A phenylalanine sits on a strand of our target, pyrrolidone-carboxylate peptidase from Negativicutes, with isoleucines and charged loop residues nearby. What should a helical minibinder of 63 residues offer such a surface?

The target sequence: MKTILVTGFDPFGGEAINPAWEAVKELEGYMVNDYKVVTKMVPTVRYDSVNAVKQAIEEHHPEAIMLVGQAGGRPDITVERIAINIDDFRIADNKGNQPKDEFIVESGAPAYFATLPIKDMVNGLQHQGIPASISNTAGTFVCNHIFYGVAHEVANTNIRCGFVHIPYLPEQVVTKPGQPSMAKNIVVEGLQSMVNTICSGKRYEIIDPVDYVIPHD

The starting binder: SEEERRERRRRNREHYAELRRQAIAAGEDPDEGPVGDLFAAIARALEDPNLTFAEVLLKVLQQ

Modelled complex:
Amino acid sequence: MKTILVTGFDPFGGEAINPAWEAVKELEGYMVNDYKVVTKMVPTVRYDSVNAVKQAIEEHHPEAIMLVGQAGGRPDITVERIAINIDDFRIADNKGNQPKDEFIVESGAPAYFATLPIKDMVNGLQHQGIPASISNTAGTFVCNHIFYGVAHEVANTNIRCGFVHIPYLPEQVVTKPGQPSMAKNIVVEGLQSMVNTICSGKRYEIIDPVDYVIPHD
Amino acid sequence: SEEERRERRRRNREHYAELRRQAIAAGEDPDEGPVGDLFAAIARALEDPNLTFAEVLLKVLQQ
Repeated sequence: MKTILVTGFDPFGGEAINPAWEAVKELEGYMVNDYKVVTKMVPTVRYDSVNAVKQAIEEHHPEAIMLVGQAGGRPDITVERIAINIDDFRIADNKGNQPKDEFIVESGAPAYFATLPIKDMVNGLQHQGIPASISNTAGTFVCNHIFYGVAHEVANTNIRCGFVHIPYLPEQVVTKPGQPSMAKNIVVEGLQSMVNTICSGKRYEIIDPVDYVIPHD
Repeated sequence: SEEERRERRRRNREHYAELRRQAIAAGEDPDEGPVGDLFAAIARALEDPNLTFAEVLLKVLQQ
């Protein structure tokens, strides 16, 4: 039985929950082909986040790692293409770290591309009617930090890794008029779809844009 | 200094080559499409001898 590790973050900014973790934890024990999902909540903290994943790697020996965080304001599930070797925190993390233009790994590679099948992940979501796109930046806060750090850790191994951002959940935007959101059940279906793609190797064709006419005035 | 600029260009060339290898290993095409456009933008930004490779990436990716 092979393992895929899926992570979400602990609560941040005084919030009682983290939406990424609330969605990710519903995948615990999900099985596809010869894979089983193992979930892990990681601290929203410089370095500690990466160390939590390193410990999970030693414990579970995953074949693939899908890191999940929230990017409020984005309307799609976004699959990140690249992590960069920069910490530039606009706000402090859960332990008060706020590095400015610092390396994540001194003398490390400048960047890592995701090694998950990101195009098939996005195309698969779109075939299921779930809005998704590829993002070319995970930012420079803890999401990019953990993505870069984990990619660096597994760079010389066969472990595949990548990062997925989810939108706000609806309850987060009740007081934020005009902000996009995605229902938690749709997010969970999307995470399962991406796990299926990663574990099955299924390929998906690009959906013809003319089949999706977006209403606009 | 001239020696510092020469060393930075050498490291930047090494980093650029590494990034191309990583892109190919991830199934991306560094010579065509959106990723090709990214690498072209990186190569152009690397002409500035005052930027580290990480600064180049940040500048290009945030545009």

Every structure and every shift in binding here is a computed prediction, unconfirmed by measurement. Each variant is made from the best design so far, the incumbent, and is compared with it.

Q: We begin with L38V in the binder's second helix. The starting design has no reliable placement on the target, so L38's partners are unknown. Does this variant lose affinity?

A: No, predicted affinity is preserved. V38 finds no lasting partner on the target, and we keep the starting design.

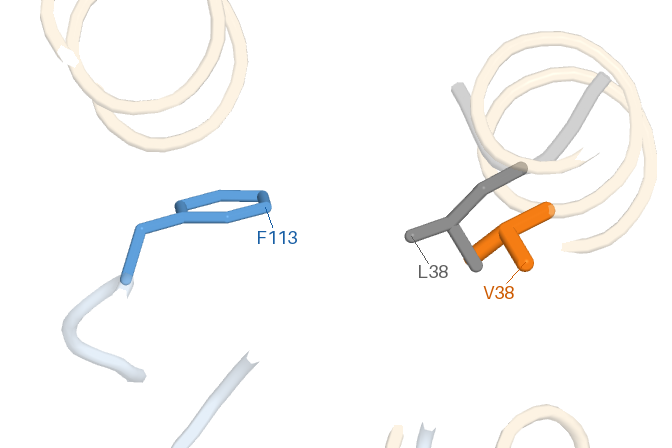
L38V near target F113, with the old side chain gray, the new one orange and the target's residues blue. Here and below, any dashes link polar atoms that lie close in one sampled model; only those that persist from model to model count as bonds in the text.

Q: F39Y adds a hydroxyl to a second-helix ring whose contacts are also unknown. Is the interaction likely to be reinforced?

A: No, it is predicted to be undermined. The variant has no dependable placement either, so contacts cannot tell us why. F39 stays.

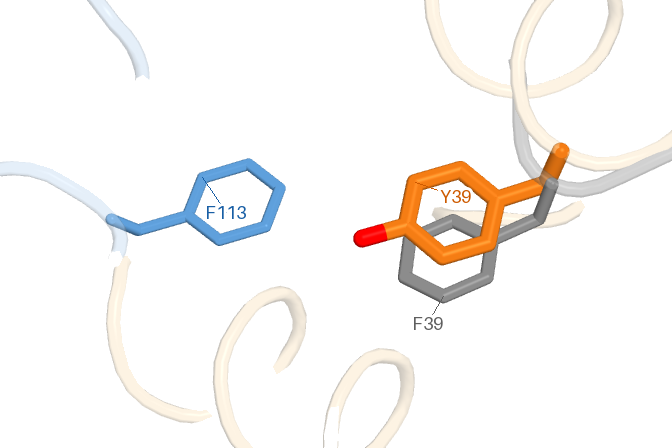
F39Y, shown with target F113.

Q: E28W puts a large aromatic in place of a binder loop glutamate with no assignable partners. True or false: this variant would outperform the incumbent.

A: False, the two are predicted to tie. The binder's position remains uncertain, and we keep E28.

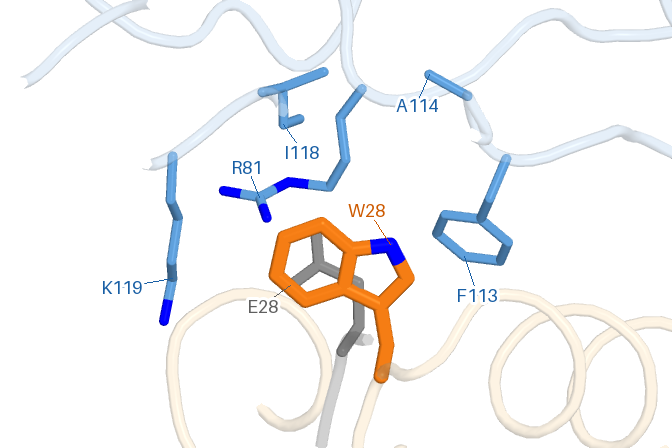
E28W among target R81, F113, A114, I118 and K119.

Q: L58M swaps a third-helix leucine, its contacts likewise unresolved, for flexible methionine. Could you check whether the target gains a stronger partner?

A: No, an equivalent one by prediction. Trading one hydrophobic side chain for another leaves the docking unsettled, and the substitution is dropped.

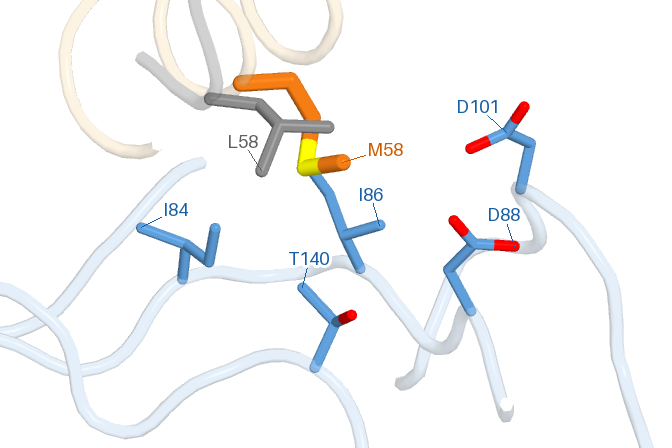
L58M with target I84, I86, D88, D101 and T140.

Q: A54L enlarges a third-helix alanine for which no contacts can be trusted. Does the variant lose affinity?

A: No, it gains predicted affinity and becomes the incumbent. The binder now has a credible placement, with L54 against target F103 and P110. Leucine probably reaches a hydrophobic patch that alanine is too short to cover.

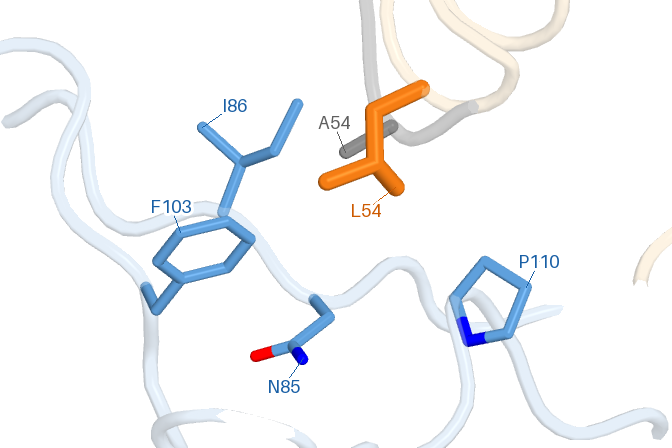
A54L with target N85, I86, F103 and P110.

Q: In the third helix, binder L61 rests against target I82. Is L61H likely to reinforce the interaction?

A: No, the prediction is that it undermines it, and the placement becomes uncertain again. A polar imidazole is presumably a poor replacement for leucine beside an isoleucine. We keep L61.

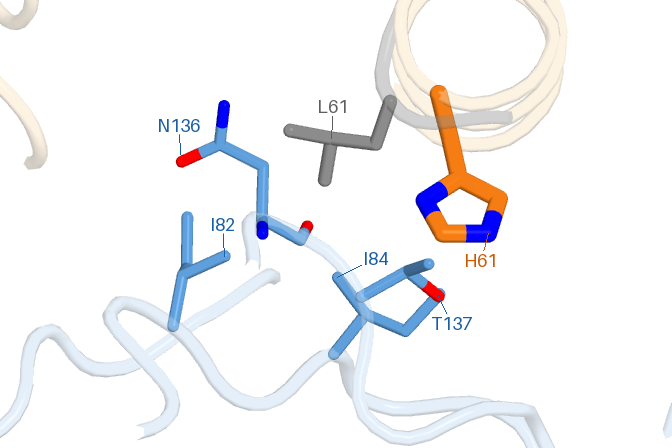
L61H laid onto the earlier design's pose, with target I82, I84, N136 and T137.

Q: H15, in the binder's first helix, lies against target P110. True or false: H15E would outperform the incumbent.

A: False, the computed result is a tie. E15 makes no persistent contact, which suggests that the histidine's touch on P110 contributes little. The incumbent stands.

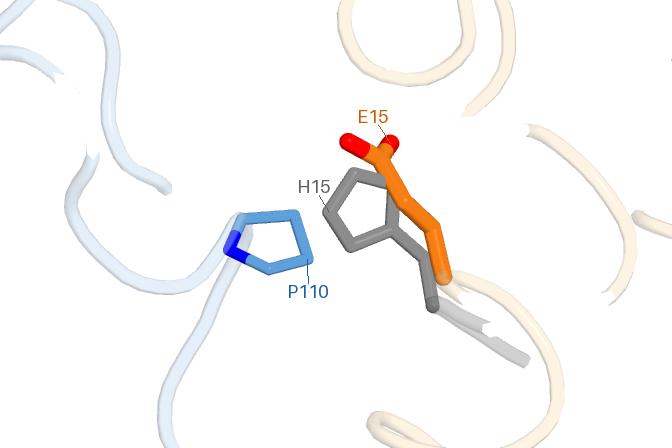
H15E beside target P110.

Q: Further along that helix, L19 touches target A111 and F113. Can you work out whether L19F gives the target a stronger partner?

A: Yes, a far stronger one in the model, and our new incumbent. F19 retains both contacts and also reaches target I82, so the broad ring probably fills this hydrophobic space more completely. Elsewhere, binder E28 now meets target R81 and forms a salt bridge with K119, while binder L57 moves from target P110 to I84.

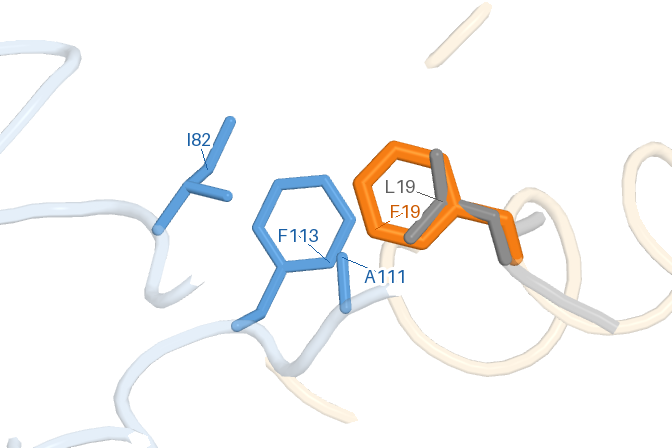
L19F with target I82, A111 and F113.

Q: I42V shortens a second-helix residue that has no consistent contact with the target. Is affinity lost?

A: Yes, predicted affinity falls, so I42 stays. V42 also lacks a regular partner, and binder E28 stops packing against target R81. The larger isoleucine may support the binder's own fold, though the contacts do not settle this.

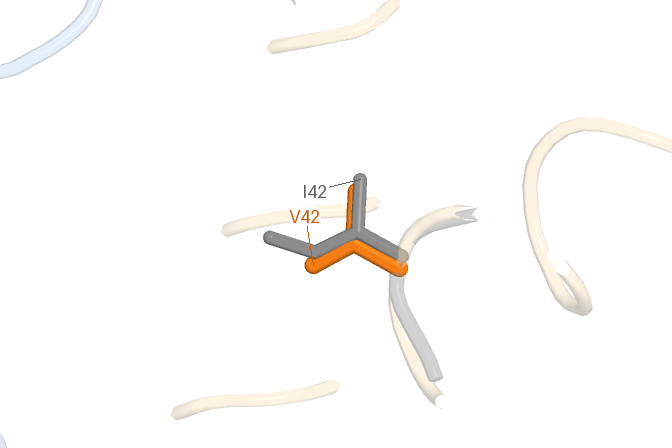
I42V, with no target residue close enough to be drawn.

Q: Binder L58 now leans on target I86. Is the interaction likely to be reinforced by L58R?

A: Yes, it is predicted to be reinforced, and we carry R58 forward. The arginine lies along target I84, I86 and D88 and forms salt bridges with D88 and D101. Its aliphatic stem seems to do leucine's job while its tip pairs with the acids. Methionine offers no such charge, although its tie comes from a design without a settled placement.

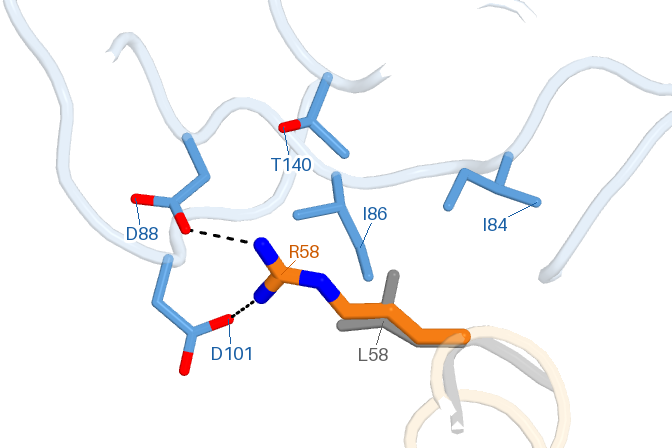
L58R with target I84, I86, D88, D101 and T140.

Q: F19L restores leucine where the binder's ring touches target I82, A111 and F113. True or false: this variant would outperform the incumbent.

A: False, it is expected to underperform by a wide margin. L19 holds only F113. Binder Q22 loses its packing against F113, R58 loses target I84, and L57 regains target P110. The ring appears to seat the surrounding interface as well as itself, and F19 stays.

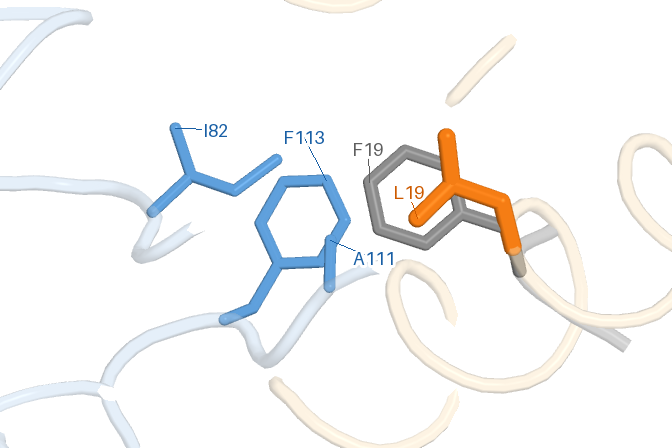
F19L with target I82, A111 and F113.

Q: R9K exchanges one positive residue for another at a first-helix position with no sustained target contact. Would you check whether this makes a stronger partner?

A: No, an equivalent one, as computed. K9 does not engage the target either, which probably explains the indifference. We retain R9.

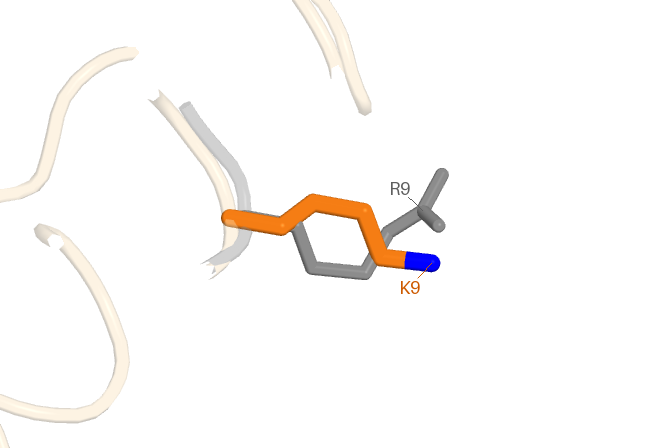
R9K, with no target residue near enough to show.

Q: Binder L38 now only grazes target I82. Does the L38I variant lose affinity?

A: No, modelled affinity rises, and this becomes the incumbent. I38 settles against target N136, which binder L61 gives up. Binder V35 gains target F113, and E28 packs against target R81 again. Branching close to the backbone may improve the helix's fit. Valine shares that branching yet only ties, perhaps because it is shorter or because that early design is not reliably docked.

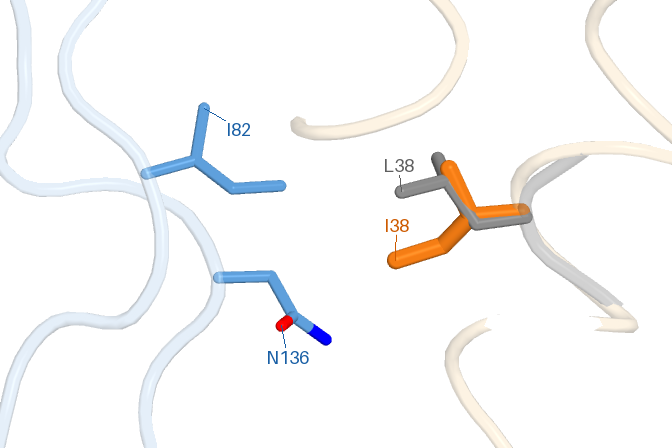
L38I with target I82 and N136.

Q: I38Y puts a phenol ring where the binder's isoleucine meets target N136. Is the interaction likely to be reinforced?

A: No, it is predicted to be severely undermined. Y38 touches N136 and even hydrogen bonds to it, and binder L57 picks up target P110, but binder V35 and F39 both lose target F113. The bulky ring plausibly levers the second helix away, at a cost the hydrogen bond cannot repay. I38 stays.

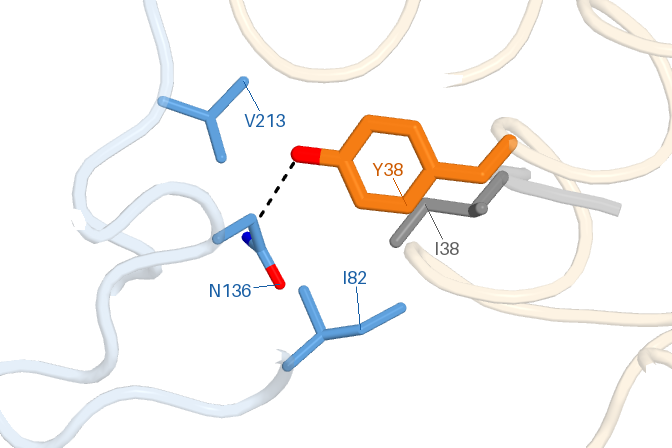
I38Y with target I82, N136 and V213.

Q: A26, late in the binder's first helix, sits against target F113. True or false: A26E would outperform the incumbent.

A: False, its predicted binding is far weaker. E26 still touches F113 and reaches target T115, but binder F39 loses F113. A longer, charged side chain probably crowds a snug hydrophobic spot, so we keep alanine.

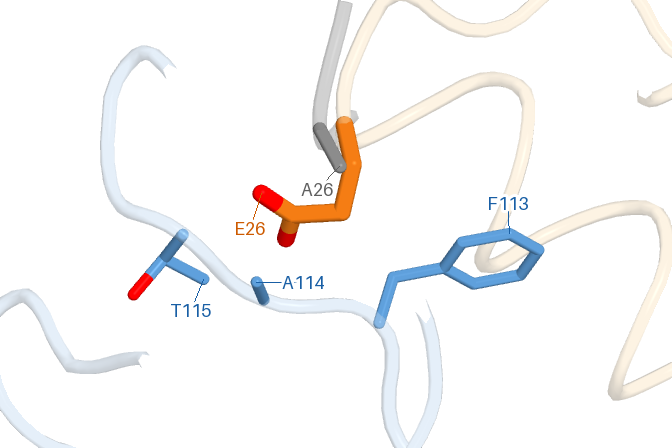
A26E with target F113, A114 and T115.

The best design overall carries L19F, L38I, A54L and L58R. It is predicted to bind far better than the start, with a confidently modelled interface.

Its sequence: SEEERRERRRRNREHYAEFRRQAIAAGEDPDEGPVGDIFAAIARALEDPNLTFLEVLRKVLQQ

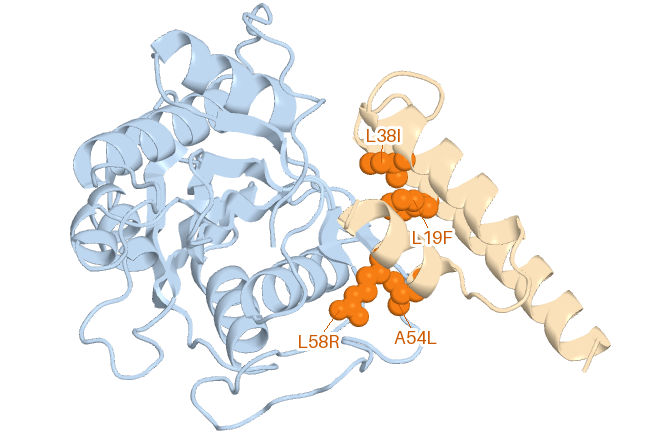
The whole final complex, with the target pale blue, the binder pale orange and the side chains that differ from the start as orange spheres.

So what does this target want? The predictions favor close, largely hydrophobic packing around its F113. The binder supplies an aromatic ring at 19, which also spans target I82 and A111, along with small alanines at 23 and 26 and the nonpolar V35 and F39. At the rim, binder Q22 hydrogen bonds to the backbone of target A111 and F113, and E28 pairs with target R81 and K119.

Along the binder's third helix, the predictions favor leucine at 54 for target F103 and P110, leucines at 57 and 61 for I84 and I82, and arginine at 58 for D88 and D101. In the second helix they prefer isoleucine at 38, against target N136, and at 42, despite its lack of a direct partner. They disfavor shrinking 19 or 42, tyrosine at 38 or 39, histidine at 61 and glutamate at 26. Above all, they warn against gaining a new contact at the expense of the packing around target F113.